The target is ATP synthase subunit delta from Clostridia: MSNRSLARRYAQALFLSSQEKDMLNEVEAELKMVVKTIEDSEQLAAIINRDVISPDEKKALLVKVFDGKISSQTMNFIKLVLDKRREKYLQEMLVEYTILANTARNMLEAEVRTAAELSPRQEEQLKKSLSDFTGKEVLLKIELDPSLLGGVVIRIGDKVYDGSARQQLQSLKKRLESVHFEGDRGEIAT

The starting nanobody, numbered sequentially along its chain, is: QVQLQESGGGLVQPGGSLRLSCAASGDVLDILDAGWYRQAPGHQRELVAVKLSDDVILYTESVKGRFTISRDNARKMVYLQMNSLKPEDTAVYYCNANLEIRRGGRPEEYDYWGQGTQVTVSS

A model of the two together, with the target as the first chain:
């Protein structure tokens, strides 16, 4: 059973509607706030996810929580989701919406798994190297994975870059080392 | 066995029309929401149209005003009427729907994909 297809269908509808109204970023931020607020409150999450509670009761609760804090565009979407009894997929809808919004902004999210922590400088140079490679602005999502035993695995969408990303990191390192040699190391210091 | 099956594809001249059908077969109680997607060779599958309710119907910009999604719950059908077809509409078209089915005596909801139907628009 694929919940991703259902969540994507709803996210695509929200995306098309929000794009038409030039509200992509506002809706993204508001949907993030709604999802996070529900996740952070065990009581709210328990109520929202209970099947025996009617859509009308859930809508009234969410109006009390979010009225004046989100646009009618986002509120109407949440009400639709409750009416269709799809509230358990709200997090997945946010994920899919974010993918669509990033694509529209010519941005990519890169999932980076590495055996060792990257310094902030290494992260910025990795971001720049990936942006040069893809032609898009890259957002890094970094996860430590000691099981890699070294090296880096980079995932962008459905594509996985293993081995090829190693050359990108080496280029990044060389550019960073060149900056250090030209300037005093104190110029980069905390 | 519950399935979605598309039909109505084919070869058509530019400016022509086709009506795609998507039949939900098996022990299906209702079609809850649906969409049409397409995939041209060398491209990713893309959204064409989505119908979440009687009041929430959205189309991708390139087909707006030319294509119409509709649903017939009595016959368990989803349709895509395609008018003013262009060569860039050439693709395999897929139906995707959330279906309410009877399973173990209780209604349950599942998401299904059809197998696809080829639409070719040539000049």
């Amino acid at each position: 059973m694929s919940n991703r297809s259902l969540a994507r269908r709803y996210a695509q509808a929200l995306f098309l509607s929000s794009q038409e109204k030039d509200m992509l970023n506002e809706v993204e931020a508001e949907l993030k706030m709604v999802v996070k607020t529900i996740e952070d409150s065990e009581q709210l999450a328990a109520i929202i996810n209970r099947d025996v509670i009617s859509p009308d009761e859930k809508k009234a609760l969410l109006v009390k929580v979010f009225d004046g804090k989100i646009s009618s565009q986002t509120m109407n979407f949440i009400k639709l989701v409750l009416d269709k009894r799809r509230e358990k997929y709200l997090q997945e809808m946010l994920v899919e919406y974010t993918i669509l919004a990033n694509t529209a902004r010519n941005m990519l999210e890169a999932e980076v798994r590495t055996a060792a922590e990257l310094s902030p400088r290494q992260e910025e140079q990795l971001k720049k190297s990936l942006s040069d490679f893809t032609g898009k602005e890259v957002l890094l999502k970094i996860e430590l994975d000691p099981s890699l035993l070294g090296g880096v695995v980079i995932r962008i969408g459905d594509k996985v870059y293993d081995g090829s990303a190693r050359q990108q990191l080496q280029s990044l390192k060389k550019r960073l080392e060149s900056v250090h040699f030209e300037g005093d190391r104190g110029e980069i210091a905390t | 066995q519950v399935q979605l099956q598309e039909s109505g594809g084919g070869l058509v001249q530019p400016g022509g029309s086709l009506r795609l059908s998507c039949a939900a077969s098996g022990d299906v109680l209702d079609i809850l929401d649906a969409g049409w997607y397409r995939q041209a060779p060398g491209h990713q599958r893309e959204l064409v149209a989505v119908k979440l309710s009687d009041d929430v119907i959205l189309y991708t910009e390139s087909v707006k005003g030319r294509f119409t999604i509709s649903r017939d719950n009595a016959r368990k059908m989803v349709y895509l009427q395609m008018n003013s077809l262009k060569p860039e509409d050439t693709a395999v078209y897929y139906c995707n729907a959330n279906l309410e089915i009877r399973r173990g005596g209780r209604p349950e909801e599942y998401d299904y994909w059809g197998q696809g139907t080829q639409v070719t628009v040539s000049s």

All structures and effects on binding described here come from computation, not from measurement.

## Variant 1: L32R and Y110E

Together, L32R in CDR1 and Y110E in CDR3 are predicted to be helpful. R32 keeps the backbone hydrogen bond that leucine makes to target K84 and adds one to that residue's backbone, although it brings a positive charge near target K84 and R86. Y110 rests against target M1, whereas E110 finds no lasting partner. Neither substitution can be credited alone, and both pass into the new parent.

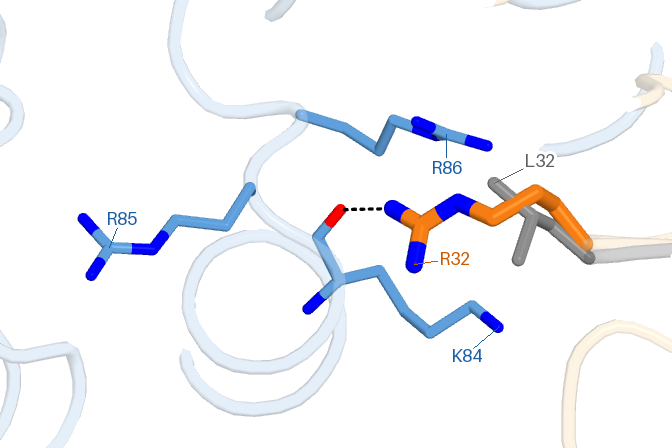
L32R beside target K84, R85 and R86, with the old side chain gray, the new one orange and target residues blue. The close-ups each come from a single predicted structure, whose polar contacts are dashed; the text counts only contacts that most of the models share.

## Variant 2: E109D

Shortening this CDR3 side chain with E109D is predicted to be harmful. Glutamate and aspartate both form a salt bridge with target R86, so the contacts do not explain the difference. The parent keeps E109.

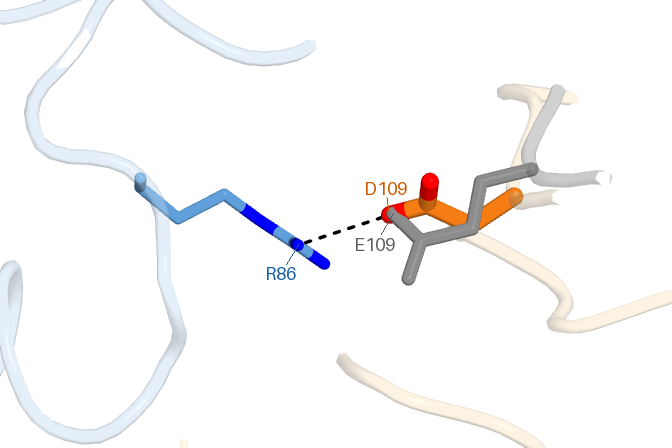
E109D beside target R86.

## Variant 3: N96L

N96L, also in CDR3, is predicted to be very harmful. The parent's asparagine hydrogen-bonds to target S5 and R9, but with leucine no reliable binding mode emerges. Leucine is similar in size yet has no polar group, which suggests that these hydrogen bonds matter. N96 stays.

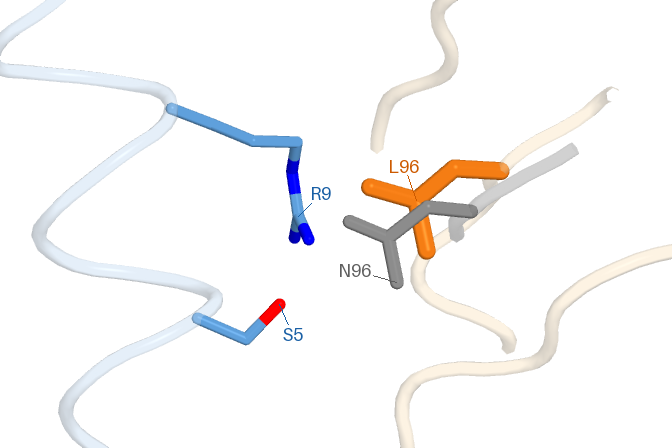
N96L near target S5 and R9.

## Variant 4: D33W and N96Y

The pairing of D33W in CDR1 with N96Y is predicted to be strongly harmful. In the parent, D33 forms salt bridges with target R9 and R86 and both packs against and hydrogen-bonds to target Y10, while N96 engages target S5 and R9. The variant cannot be placed on the target with confidence. Two bulky rings probably suit this polar cluster poorly, though their effects cannot be separated. Both are discarded.

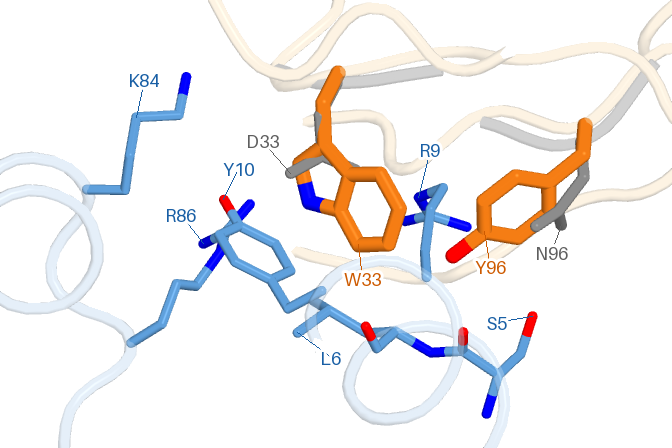
D33W and N96Y laid onto the parent's pose, near target S5, R9, Y10 and R86.

## Variant 5: D33E

D33E is predicted to be helpful. Glutamate retains the contacts with target Y10 and R86, gives up the salt bridge to R9 and gains packing against L6. Elsewhere, binder L52 now packs against target R9, while binder R32 loses its backbone hydrogen bond to target K84 and binder N98 leaves target L6. The extra methylene plausibly adds nonpolar contact while preserving the charge. This variant becomes the parent.

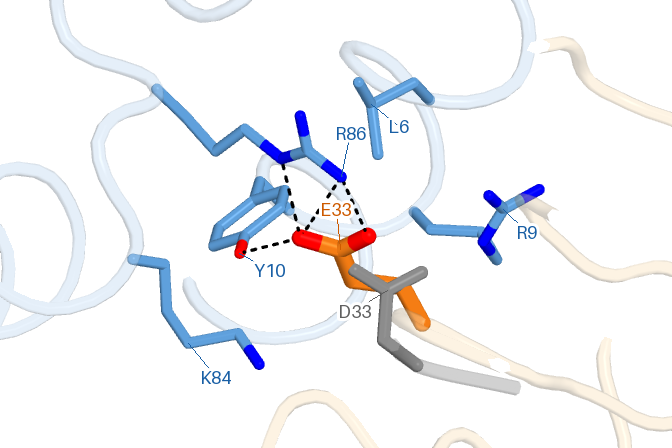
D33E among target L6, R9, Y10 and R86.

## Variant 6: R32L

Restoring leucine with R32L is predicted to be harmless, with no clear gain. The hydrogen bond to the backbone of target K84 disappears, but so does the like charge near target K84 and R86, and leucine only grazes R86. These effects may cancel; in this background, at least, arginine appears dispensable. The parent retains R32.

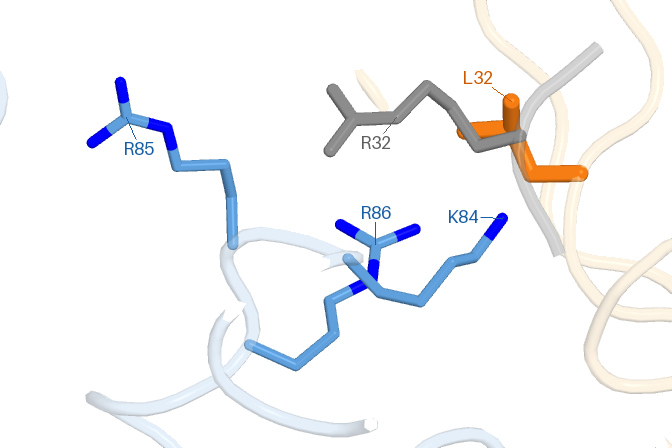
R32L beside target K84, R85 and R86.

## Variant 7: D111L

In CDR3, D111L is predicted to be severely harmful. Aspartate packs against target L6 and forms a salt bridge with target R9, whereas the leucine variant yields no dependable complex. Leucine could in principle supply packing, but it cannot pair with arginine, so the lost charge is a likely cause. D111 remains.

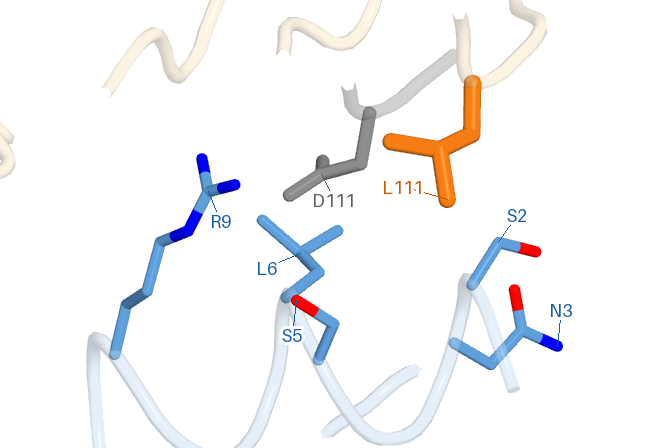
D111L near target S5, L6 and R9.

## Variant 8: D111Q

The polar alternative, D111Q, is also predicted to be very harmful. Glutamine merely brushes target M1, S2, S5 and R9, replacing neither the salt bridge nor the packing. Binder Y37 and L47 lose their hold on target Q12, which binder L58 now contacts, and binder R71 replaces R32 as the like charge near target K84. Polarity alone seems insufficient at position 111, and the parent keeps its acid.

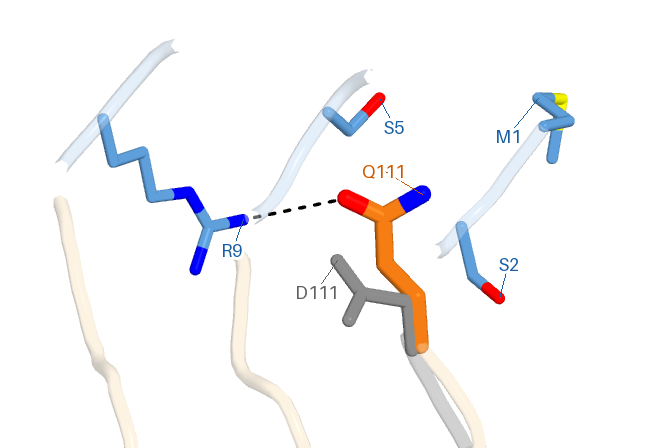
D111Q near target M1, S2, S5 and R9, with the parent laid onto the new pose.

## Variant 9: E109Y

E109Y is predicted to be harmful. Tyrosine makes only glancing contact with target R86, where glutamate forms a salt bridge. Binder N98 regains packing against target L6, but binder L52 loses both its packing against target L80 and its backbone hydrogen bond to K84. The cost may be both local and indirect, and the substitution is dropped.

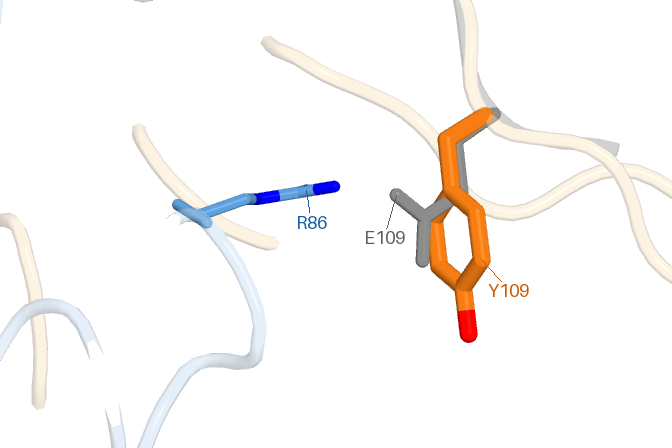
E109Y beside target R86, with the parent laid onto the new pose.

## Variant 10: E33M

Replacing the CDR1 glutamate through E33M is predicted to be highly harmful. E33 packs against target L6 and Y10, hydrogen-bonds to Y10 and pairs with R86; with methionine, the binder's position becomes uncertain. Methionine offers comparable reach without a carboxylate, suggesting that packing alone is not enough. The parent is unchanged.

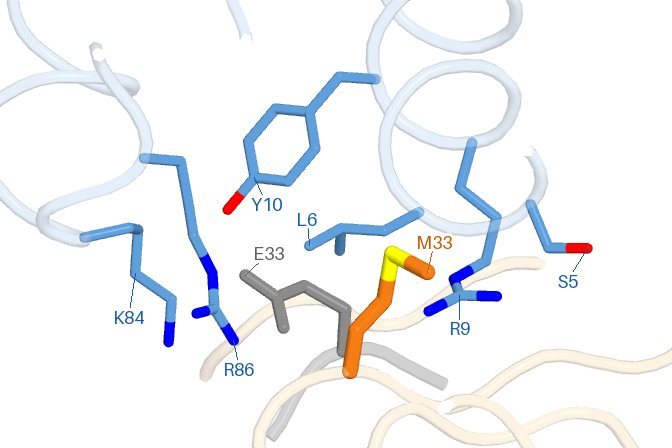
E33M laid onto the parent's pose, near target L6, Y10 and R86.

## Variant 11: Y59I and N98G

Combining Y59I in CDR2 with N98G in CDR3 is predicted to be very harmful. In the parent, Y59 lightly touches target L16 and N98 hydrogen-bonds to target R86. The variant has no convincing pose. Glycine removes the amide and may loosen the loop, but isoleucine could also disturb the binder's fold, so the cause remains unassigned. Neither is kept.

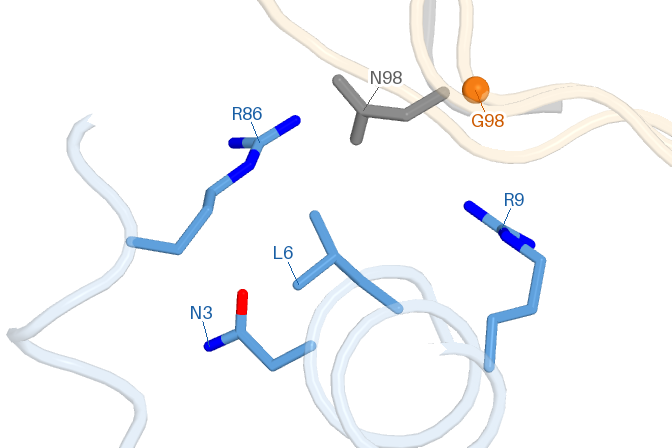
N98G near target N3, L6, R9 and R86.

## Variant 12: V50A and L52D

The CDR2 substitutions V50A and L52D are jointly predicted to be strongly harmful. Binder V50 packs against target R9 and A13, while binder L52 lies against target R9, Y10, A13 and L80 and makes a backbone hydrogen bond to K84. No reliable complex is found for the variant. Shrinking one side chain and charging the other probably spoils this largely nonpolar patch, although their shares are unknown. Both parent residues stay.

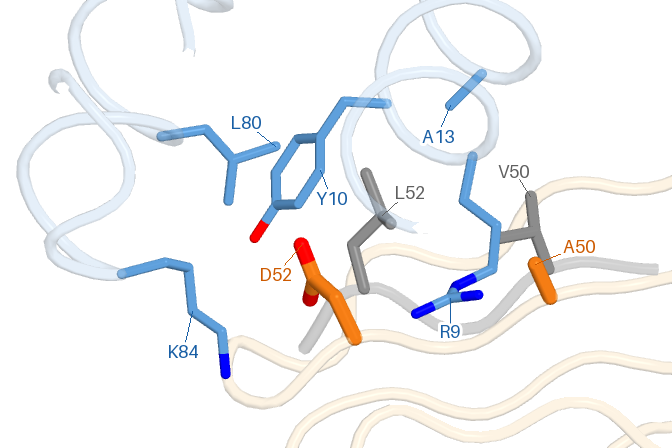
V50A and L52D laid onto the parent's pose, near target R9, Y10, A13 and L80.

## Variant 13: E33Q

Conservative as it looks, E33Q is predicted to be severely harmful. Glutamine has nearly the shape of glutamate and can form hydrogen bonds, but it cannot make the salt bridge to target R86, and the variant settles into no trustworthy pose. This close comparison points to negative charge as the key property, and E33 is retained.

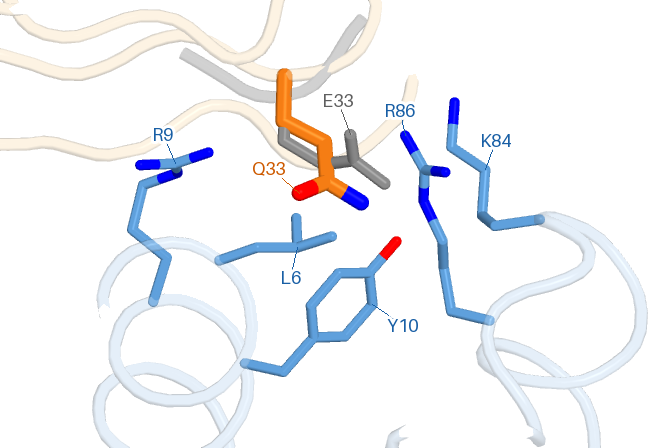
E33Q laid onto the parent's pose, near target L6, Y10 and R86.

## Variant 14: E33Y

E33Y is likewise predicted to be very harmful. The binder adopts a different pose, in which tyrosine packs against target A60 and K64, in place of glutamate's partners L6, Y10 and R86. These contacts describe another binding mode, consistent with the original one needing an acid here. The variant is set aside.

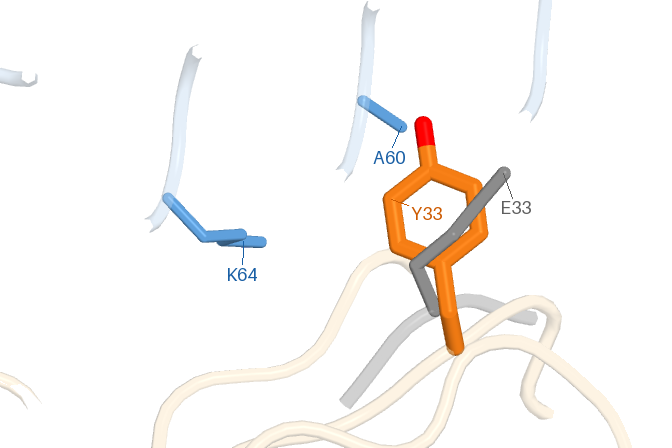
E33Y beside target A60 and K64, with the parent laid onto the new pose.

## Variant 15: N98F

N98F is predicted to be highly harmful. Phenylalanine packs against target L6 and R86 but forfeits asparagine's hydrogen bond to R86. Binder R32 also loses its hydrogen bond to the backbone of target K84, and binder L52 no longer packs against target L80. The ring may push the binder out of register, outweighing its added packing. N98 stays.

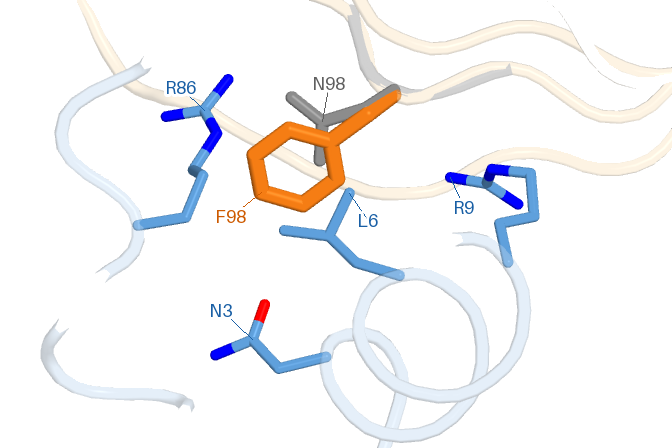
N98F near target L6 and R86, with the parent laid onto the new pose.

## Variant 16: S53I

In CDR2, S53I is predicted to be strongly harmful. Serine only skims target L80, yet the isoleucine variant cannot be positioned reliably. So faint a contact does not explain the result, though a larger, branched side chain might strain the loop. The parent keeps serine.

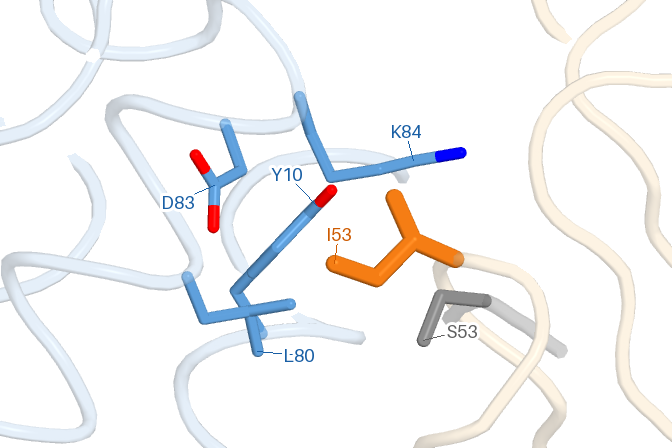
S53I laid onto the parent's pose, near target Y10, L80, D83 and K84.

## Variant 17: A34M

A34M in CDR1 is predicted to be helpful. Alanine and methionine each make only marginal contact with target R9, so the interface offers no direct explanation. Methionine may instead pack within the binder and support neighboring E33. It is carried into the new parent.

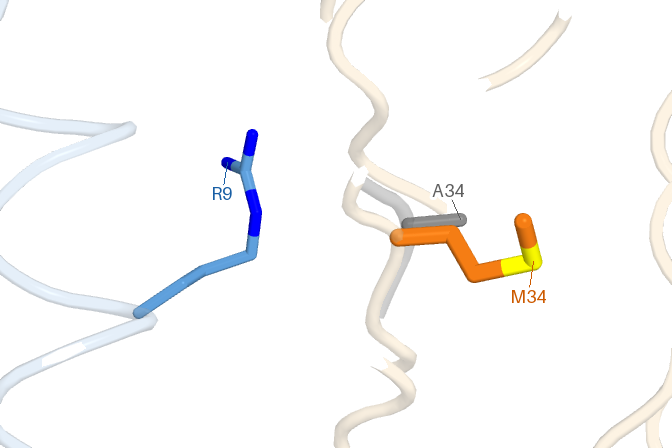
A34M beside target R9.

## Variant 18: E109D

Tested again in the current parent, E109D is predicted to be harmless, leaving modelled binding about the same. Both acids again form the salt bridge with target R86. The contrast with variant 2 suggests that any preference for length depends on the background. E109 is retained.

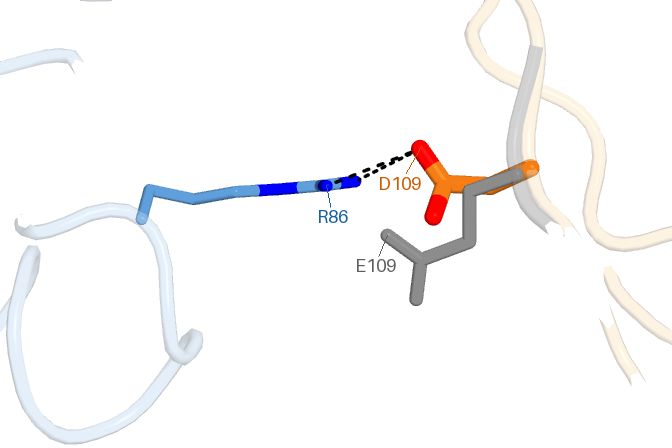
E109D beside target R86.

## The resulting design

The best design is variant 17, carrying L32R, D33E, A34M and Y110E. It is predicted to bind far better than the starting nanobody, with a confidently modelled interface.

Its sequence is: QVQLQESGGGLVQPGGSLRLSCAASGDVLDIREMGWYRQAPGHQRELVAVKLSDDVILYTESVKGRFTISRDNARKMVYLQMNSLKPEDTAVYYCNANLEIRRGGRPEEEDYWGQGTQVTVSS

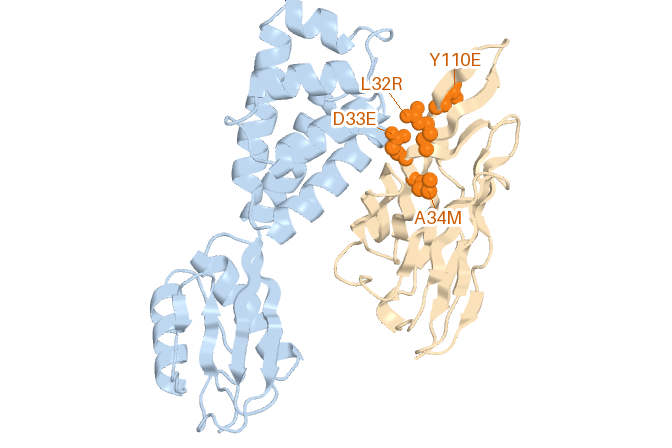
The final complex, with the target pale blue, the binder pale orange and side chains that differ from the start as orange spheres.

The predictions favor acids and small polar groups facing target R9 and R86. Binder position 33 needs an acid, preferably glutamate, which pairs with target R86 and packs against L6 and Y10. Binder D111 pairs with target R9, and either acid at binder position 109 can reach target R86. Binder asparagines 96 and 98 add hydrogen bonds, the first to target S5 and R9 and the second to R86.

Beside this cluster, the models favor keeping binder V50, L52, V56 and L58 as a nonpolar surface over target Y10, A13, L16 and L80. Framework residues Y37 and L47 meet target Q12, and binder K64 pairs with target E20, although of these seven positions only 50 and 52 are varied, and only together. Methionine is preferred to alanine at binder position 34, while position 32 accepts arginine or leucine.

The changes to avoid, by these predictions, are neutralizing the acids at binder positions 33, 109 and 111, placing hydrophobic or aromatic groups at 96 or 98, combining a smaller residue at 50 with a charge at 52, and enlarging S53 to isoleucine.